DfrA poses a two-sided chemical problem. The face targeted here is rich in acidic side chains, which invite positive charge from a binder. Beside them lie small and greasy residues that offer little to grip, and loops whose exposed backbone can be hydrogen bonded. A good binder has to answer the charge, cover the greasy patch and satisfy the polar groups, all at once.

Target, DfrA: MKELTTDEAPDSIGPFSQGVVSGDRIYVSGQGPVDPETGEVISGTPGEQTERTLKNIEAILEAGDASLADVVKATVFLKDMRYYDEVNEVYGEHMSSPYPARSAVEVVKLPVDIDVEIEVVAEV

The starting binder is a 67-residue minibinder that meets this face with two helices.

Starting binder: GLTPAQKRAIIRMRKYEIENLRAAVEEYLRANGIDPDDREEYRRVKRMVNRAFRAKRKEFERRLAAQ

The two are predicted to dock like this:
């Protein structure tokens, strides 16, 4: 198992890696809309948060010489299911067919005060 | 900061990369006589293509930020 790290995504704030390579897969920890330069949650709509979140995921994948094109599974955690359509619109702008397999769920609470968190698995 | 139009251009580049990764890898394999069923070589070429796409996009971003 090989750890992936990059300054272009937020530092991990606990006992987890930004991402790891294991076998022919990259596993990316759940990312939120955190500015990697400041370490702060961005101010913005659920859609803007989704864009920032996907950029953070992309940076971690790029540390493993992968891209969003290599994602095969995504899990979307929403603070409120009413954000679903807005999140989908932005997600669709940054992803392309064939889309990864995906689950989306509403959660009671996330570790940080954010509207969206996304984790992915990519194939190398 | 980038303008809205510049941000859209970057998004289009990312989308092109995603849509064309497989085709670019397959073309490289064919052009270099590499067996497409050789999984180790396939992964090596895919990493190389991803790096090339990223490098081109990052260069474009740097040029925009310098304006």
């Amino acid at each position: 198992m090989k750890e992936l790290t990059t300054d272009e995504a937020p530092d991990s704030i606990g006992p987890f890696s930004q991402g790891v390579v294991s076998g022919d897969r990259i596993y990316v920890s759940g990312q939120g809309p955190v500015d990697p330069e400041t370490g702060e949650v961005i101010s913005g709509t659920p859609g803007e948060q989704t864009e920032r979140t996907l950029k953070n995921i992309e940076a971690i994948l790029e540390a493993g010489d992968a891209s969003l094109a290599d994602v095969v599974k995504a899990t979307v955690f929403l603070k409120d299911m009413r954000y679903y359509d807005e999140v989908n619109e932005v997600y669709g702008e940054h992803m392309s067919s064939p889309y990864p397999a995906r689950s989306a769920v509403e959660v009671v609470k996330l570790p940080v005060d954010i509207d969206v968190e996304i984790e992915v698995v990519a194939e190398v | 900061g980038l303008t809205p139009a510049q941000k859209r251009a970057i998004i289009r580049m990312r989308k092109y990369e995603i849509e064309n990764l497989r085709a670019a890898v397959e073309e490289y394999l064919r052009a270099n006589g590499i067996d497409p069923d050789d999984r180790e070589e396939y992964r090596r070429v895919k990493r190389m293509v991803n790096r090339a796409f990223r490098a081109k996009r990052k260069e474009f971003e740097r040029r925009l930020a310098a304006q």

Helix 1 of the binder lay over the target's E58, L68, A69 and S96. Helix 2 ran along D65, D70, E123 and V124. Every structure and every outcome below was computed; nothing here was measured in a laboratory. Each mutant was compared with the current lead, which at first was the starting binder.

## Position 51: R to E

Binder R51, on helix 2, packed against the target's D65 and formed a salt bridge with it. The substitution swapped a positive side chain for a negative one.

The result was a large predicted loss, and the lead stayed as it was. The model could not place E51 reliably. The likely reason is charge: an acid facing D65 should be repelled where R51 was attracted.

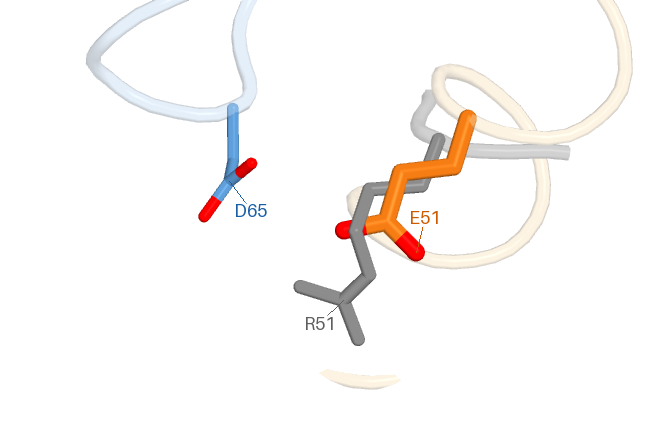
Close-up of R to E at position 51 near target D65, with the old side chain in gray, the new one in orange and the target in blue. Throughout, dashed lines are the polar contacts of just the one model drawn; the text follows the consensus of the predictions, so the two can differ.

## Position 19: E to D

On helix 1, binder E19 hydrogen bonded to the target's S96. D keeps the negative charge on a shorter side chain.

This mutant was predicted to be neutral, so the lead was unchanged. D19 made only slight contact with M95 and S96. Elsewhere, the backbone of binder I18 gained a hydrogen bond to S96, and binder R39 gained a salt bridge with E123. Those gains may have offset the weaker contact.

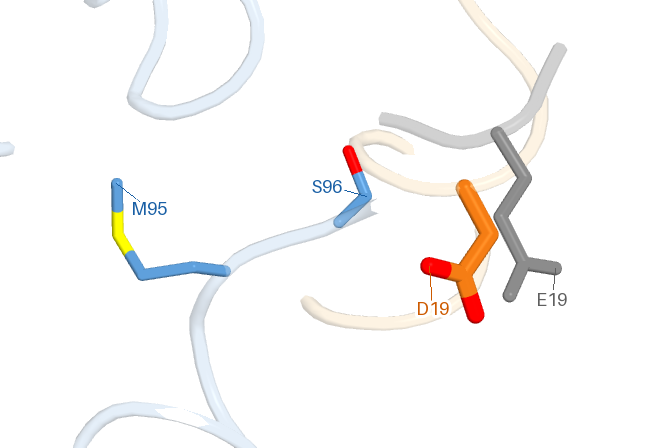
Close-up of E to D at position 19, with target M95 and S96.

## Positions 19 and 46: E to L, K to Y

Here E19, with its hydrogen bond to S96, became L. In the same mutant, binder K46 became Y. K46 packed on D70 and V124, formed a salt bridge with D70 and hydrogen bonded to the backbone of E123.

The pair ranked far worse than the current lead and was dropped. Neither new side chain settled into a dependable position. Y46 has no positive charge to offer D70, which probably hurt, but this mutant cannot divide the blame between the two substitutions.

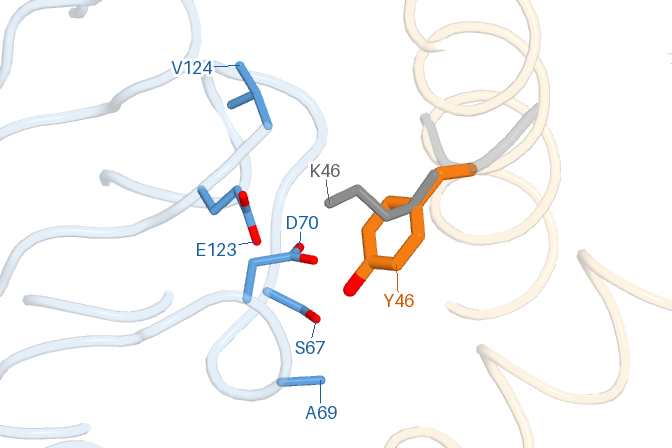
Close-up of K to Y at position 46, laid onto the earlier design's pose, with target S67, A69, D70, E123 and V124.

## Positions 14 and 43: R to Y, R to Q

Binder R14, on helix 1, packed on the target's E58 and formed a salt bridge with it. Binder R43, on helix 2, packed on V124. The first became an aromatic residue and the second a neutral polar one.

Together they were predicted to be strongly deleterious, and the lead held. The model gave no trustworthy placement for Y14 or Q43. Both substitutions removed positive charge from a binder facing an acidic surface, a plausible cause, though their separate effects stayed hidden.

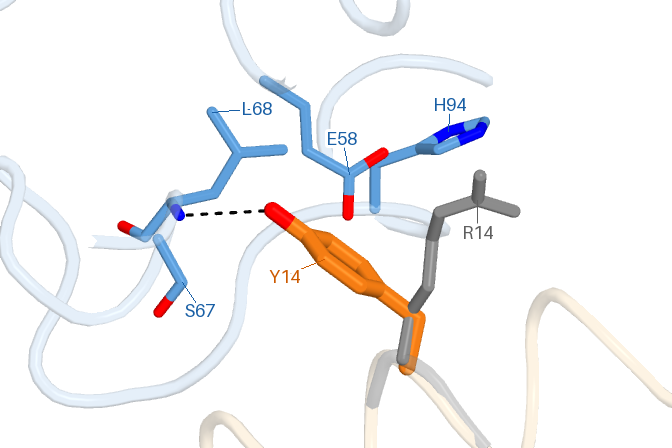
Close-up of R to Y at position 14, with target E58, S67, L68 and H94.

## Position 14: R to E

The same R14, with its salt bridge to E58, was next changed alone, this time to an acid.

The mutant ranked worse, a plain loss rather than a large one, and was not carried forward. E14 had no reliable position in the model. Two acids facing each other should repel, which fits the loss.

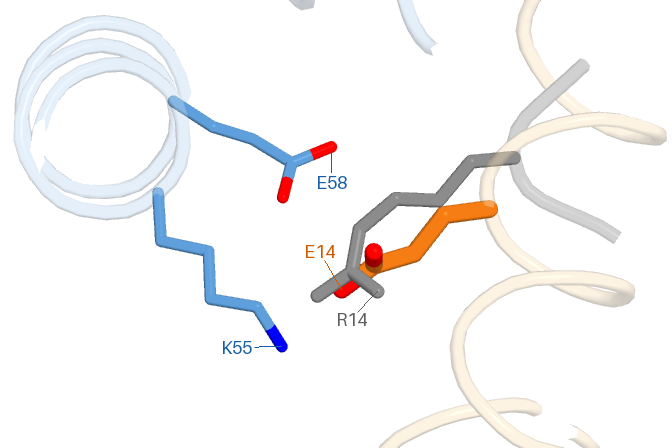
Close-up of R to E at position 14, with target K55 and E58.

## Positions 46 and 47: K to Q, R to T

K46 still held its salt bridge with D70 and its hydrogen bond to the backbone of E123. Its neighbor on the binder, R47, packed on D65. Both were replaced by uncharged polar residues.

A large predicted loss followed, leaving the lead in place. Neither Q46 nor T47 could be placed with confidence. Polarity without positive charge seems a poor answer to D65 and D70, although the two substitutions were not separated.

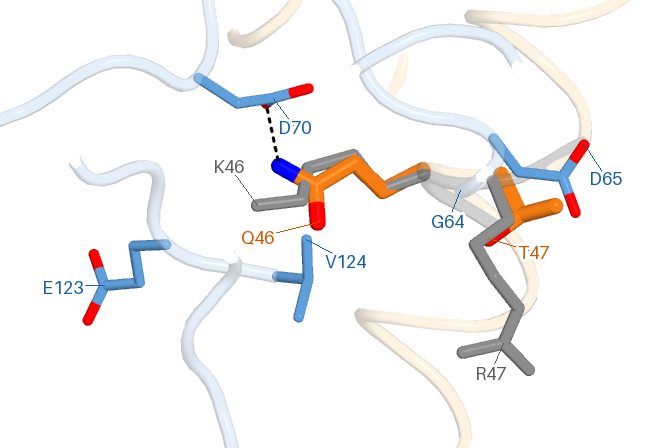
Close-up of K to Q at position 46 and R to T at position 47, with target G64, D65, D70, E123 and V124.

## Position 50: N to L

Binder N50 was the most connected polar residue on helix 2. It hydrogen bonded to the backbone of D65 and to S67 and D70, and it packed on D65 and A66. L is similar in size but greasy.

The substitution was predicted to be highly deleterious, and the lead stood. L50 found no dependable pose. Its side chain cannot form hydrogen bonds, so it probably left those polar partners unsatisfied.

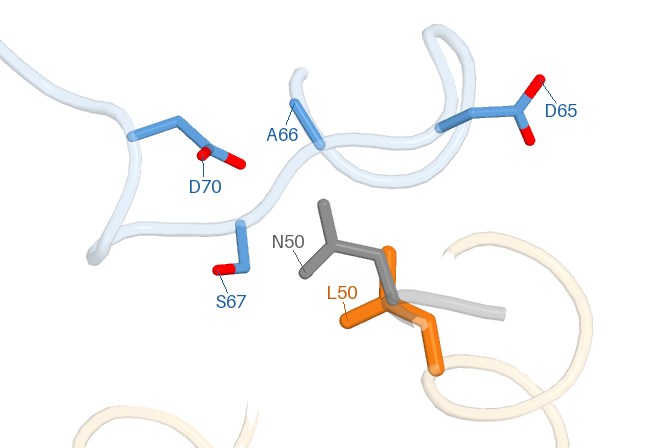
Close-up of N to L at position 50, with target D65, A66, S67 and D70.

## Position 50: N to K

The same N50, with the same set of hydrogen bonds, was then replaced by K, which is polar, longer and positively charged.

Against the current lead, this mutant ranked far worse and was set aside. K50 was not placed reliably either. Positive charge close to D65 and D70 might sound attractive, but it evidently did not make up for losing N50. The longer side chain may simply have fitted poorly.

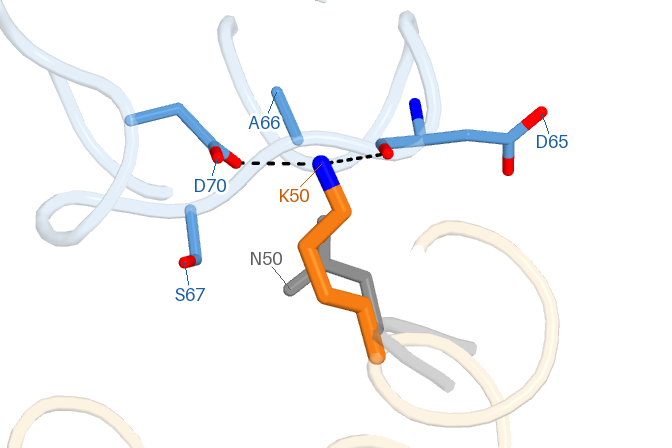
Close-up of N to K at position 50, with target D65, A66, S67 and D70.

## Positions 21 and 58: L to V, K to R

Binder L21 packed on the target's A69, and binder K58 formed a salt bridge with E8. Both substitutions were conservative: a smaller greasy residue, and one positive residue for another.

The pair showed a predicted loss, and the lead did not change. V21 still packed on A69, and R58 bridged both E8 and E62. However, binder R14 now sat close to the target's K55, a like-charge pairing that may have contributed. Which substitution mattered is unknown.

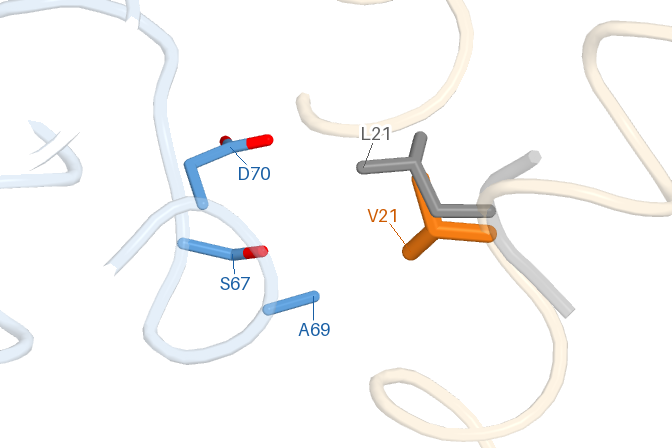
Close-up of L to V at position 21, with target S67, A69 and D70.

## Positions 15 and 21: K to E, L to V

Binder K15 packed on the target's S96 and became an acid. L21, resting on A69, again became V.

This combination ranked far worse, so the lead remained. Neither new residue had a confident position. Adding negative charge opposite an acidic target is the likelier problem, but L to V at position 21 had also been part of the previous losing pair, so the cause is not isolated.

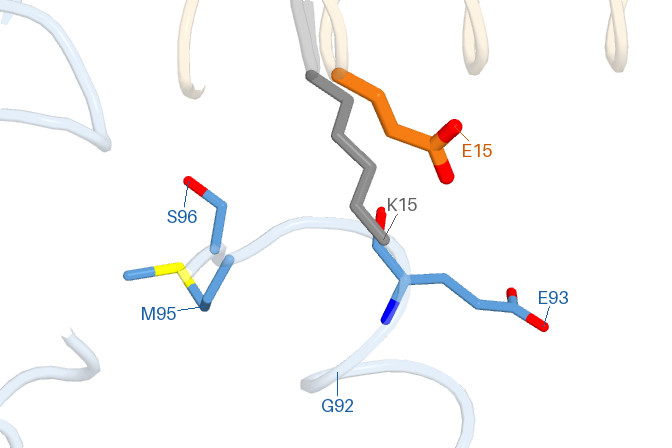
Close-up of K to E at position 15, with target G92, E93, M95 and S96.

## Position 46: K to I

K46 now changed on its own. The salt bridge with D70, the hydrogen bond to the backbone of E123 and the packing on D70 and V124 were all at stake. I is greasy and could in principle suit V124.

The predicted loss was large, and the mutant was discarded. I46 had no dependable placement. A greasy side chain cannot replace the charge that K46 offered D70, which probably outweighed any benefit near V124.

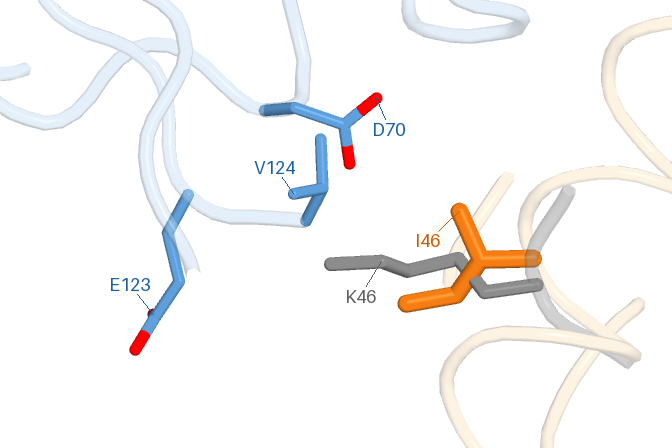
Close-up of K to I at position 46, with target D70, E123 and V124.

## Position 7: K to M

Binder K7, on helix 1, had no steady contact with the target. M is of similar length but uncharged.

The mutant was predicted to be deleterious, by a plain margin, and the lead was kept. M7 was not placed reliably. The contacts do not explain this result, since K7 had none to lose.

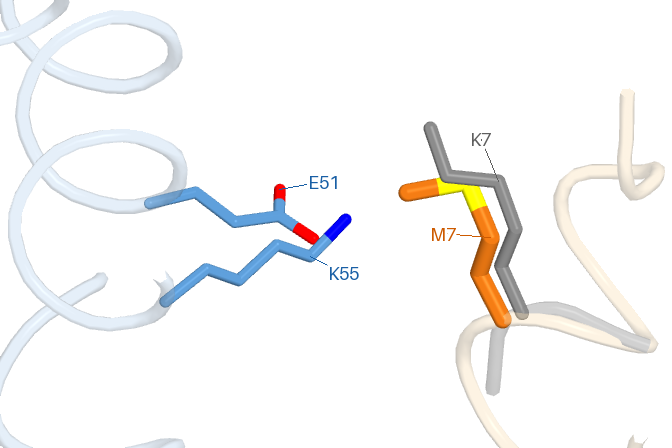
Close-up of K to M at position 7, with target E51 and K55.

## Position 18: I to Y

Binder I18 packed on the target's L68, A69 and S96. Y is larger and aromatic, and it carries a hydroxyl group.

This substitution was predicted to be beneficial, and the mutant became the current lead. Y18 packed on L68, A69, M95 and S96, and hydrogen bonded to the backbone of S96. Nearby, E19 now packed on S96, while K46 exchanged its packing on V124 for a hydrogen bond to that residue's backbone. A broad ring with one polar group probably suits a patch that is part greasy, part polar.

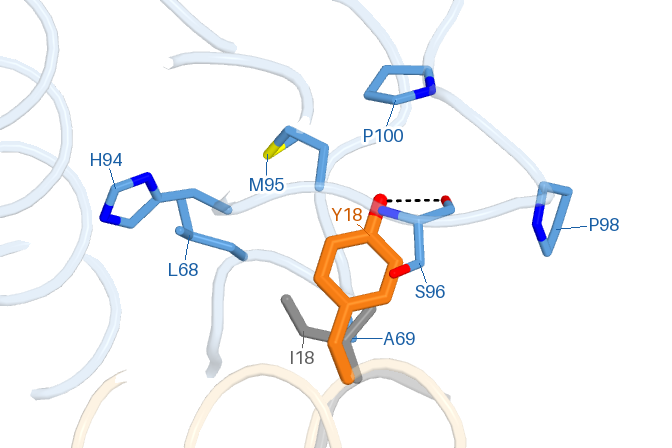
Close-up of I to Y at position 18, with target L68, A69, H94, M95, S96, P98 and P100.

## Positions 50 and 57: N to S, R to K

In the new lead, N50 kept its hydrogen bonds to the backbone of D65 and to S67 and D70. Binder R57 formed a salt bridge with E62. S is smaller than N but still polar, and K keeps R's positive charge.

Together they brought a large predicted loss, and the lead stayed put. Neither residue was placed with confidence. S50 may have been too small to replace N50's contacts, but the effect of K57 cannot be separated from it.

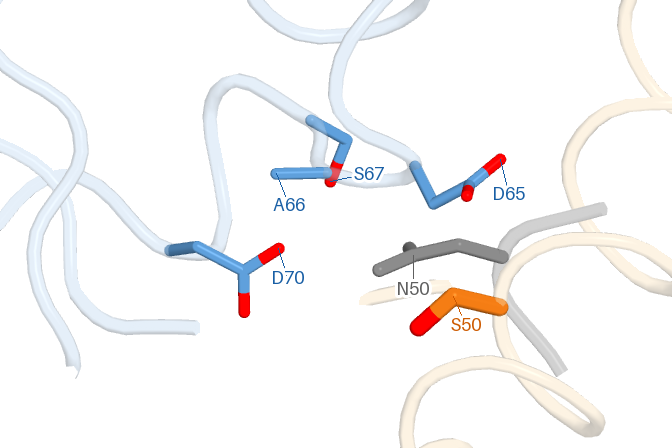
Close-up of N to S at position 50, with target D65, A66, S67 and D70.

## Positions 54 and 57: R to A, R to A

Binder R54 packed on E62 and formed a salt bridge with it, and R57 bridged the same acid. Both were cut back to A, removing two positive charges.

The double mutant ranked far better and became the current lead. A54 hardly met E62, and A57 had no steady contact. R14 took up a salt bridge with E62 in place of its packing on E58. Y18 hydrogen bonded to E58 and packed on S67, giving up M95 and its hydrogen bond to the backbone of S96. Perhaps three R residues near one acid had been crowding one another, but the shares of the two substitutions are unknown.

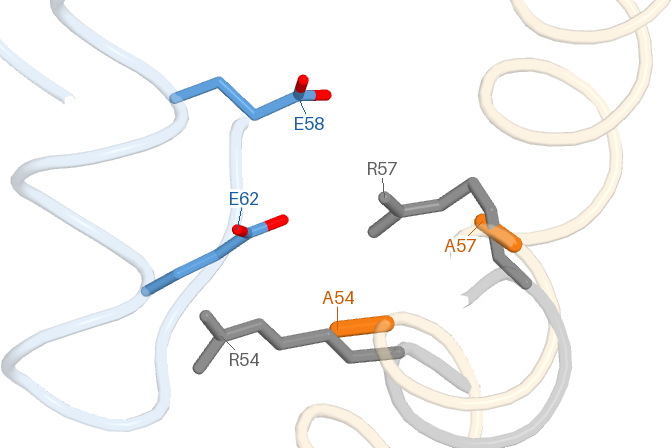
Close-up of R to A at positions 54 and 57, with target E58 and E62.

## Position 51: R to W

R51 still packed on D65 and formed a salt bridge with it. W is large, aromatic and uncharged.

Compared with the new lead, the predicted loss was large, and W51 was not kept. It made no steady contact with the target. Without positive charge, it probably had little to offer D65.

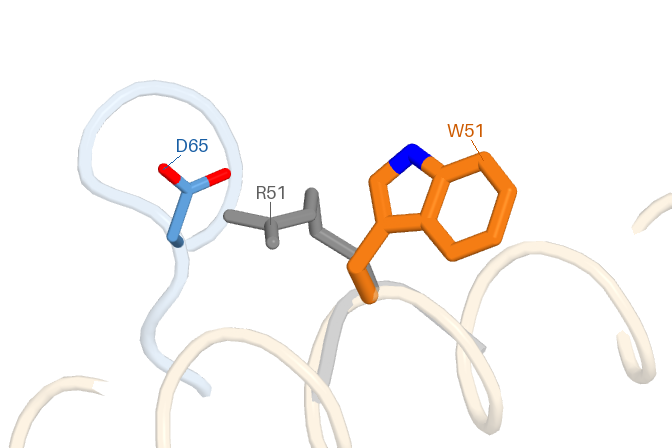
Close-up of R to W at position 51, with target D65.

## Position 14: R to Y, alone

R14 now formed a salt bridge with E62. The substitution to Y was made by itself this time.

It was predicted to be strongly deleterious, and the lead was retained. Y14 had no reliable pose. An uncharged ring cannot form the salt bridge, which likely accounts for the loss.

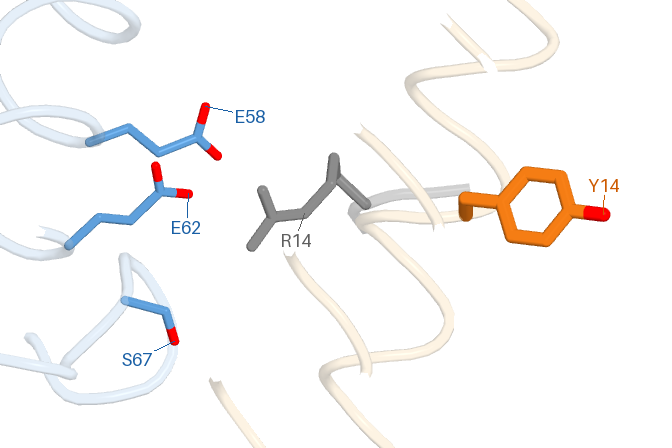
Close-up of R to Y at position 14, laid onto the earlier design's pose, with target E58, E62 and S67.

## Position 14: R to Q

The same salt bridge between R14 and E62 was tested with Q, which is polar but neutral.

Again the mutant ranked far worse, and the lead survived. Q14 could not be placed dependably. Polarity alone was apparently no substitute for positive charge here.

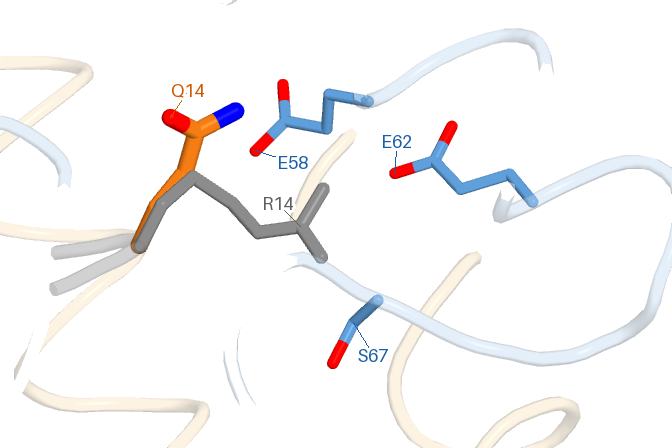
Close-up of R to Q at position 14, laid onto the earlier design's pose, with target E58, E62 and S67.

## Positions 41 and 44: E to A, R to E

Neither E41 nor R44, both on helix 2 of the binder, had a steady contact with the target. One lost its charge and the other reversed it.

The pair was predicted to be neutral and was not carried forward. A41 and E44 made no steady contacts either, in keeping with the lack of change.

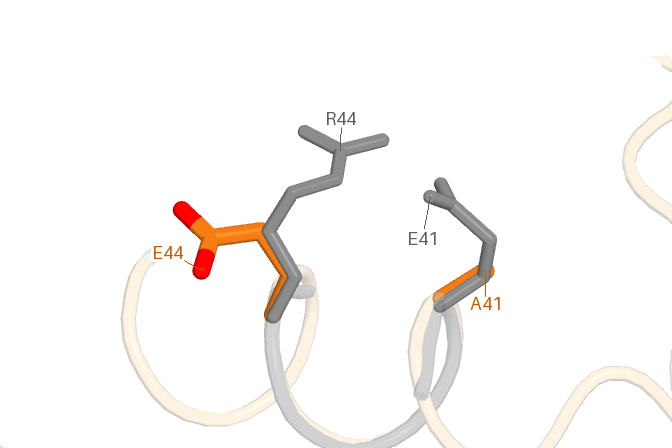
Close-up of E to A at position 41 and R to E at position 44, with no target residue close enough to be drawn.

## The final design

The best design overall was the starting binder with Y at position 18 and A at positions 54 and 57. It ranked far better than the start.

Final binder: GLTPAQKRAIIRMRKYEYENLRAAVEEYLRANGIDPDDREEYRRVKRMVNRAFAAKAKEFERRLAAQ

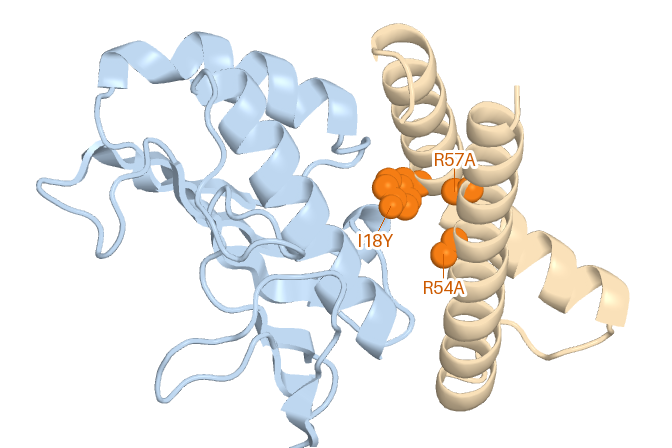
The whole final complex, with the target in pale blue, the binder in pale orange and the changed side chains as orange spheres.

## What this target wants from a binder

The predictions favor precise positive charge. On the binder, R14 should stay R to meet E62: E, Q and Y all lost there. R51 should stay R for D65, since E and W both failed. K46 pairs with D70; I failed alone, and Y and Q failed in company.

Position 50 wants N, with its hydrogen bonds to the backbone of D65 and to S67 and D70. L and K each lost alone, and S lost in a pair.

Position 18 favors Y, which covers L68 and A69 and adds a hydrogen bond. L21 also rests on A69, and V there appeared only in losing pairs. K15, R43 and R47 are best kept too, though their replacements were never tested alone.

More charge is not always better. Trimming R54 and R57 to A together brought a large predicted gain, with R14 left to meet E62. Position 19 tolerated D, while positions 41 and 44, away from the target, tolerated change as a pair. K7 is worth keeping, for reasons the contacts do not show.

Above all, avoid acids opposite the target's acids, and avoid greasy side chains where the binder must answer charge or hydrogen bonds.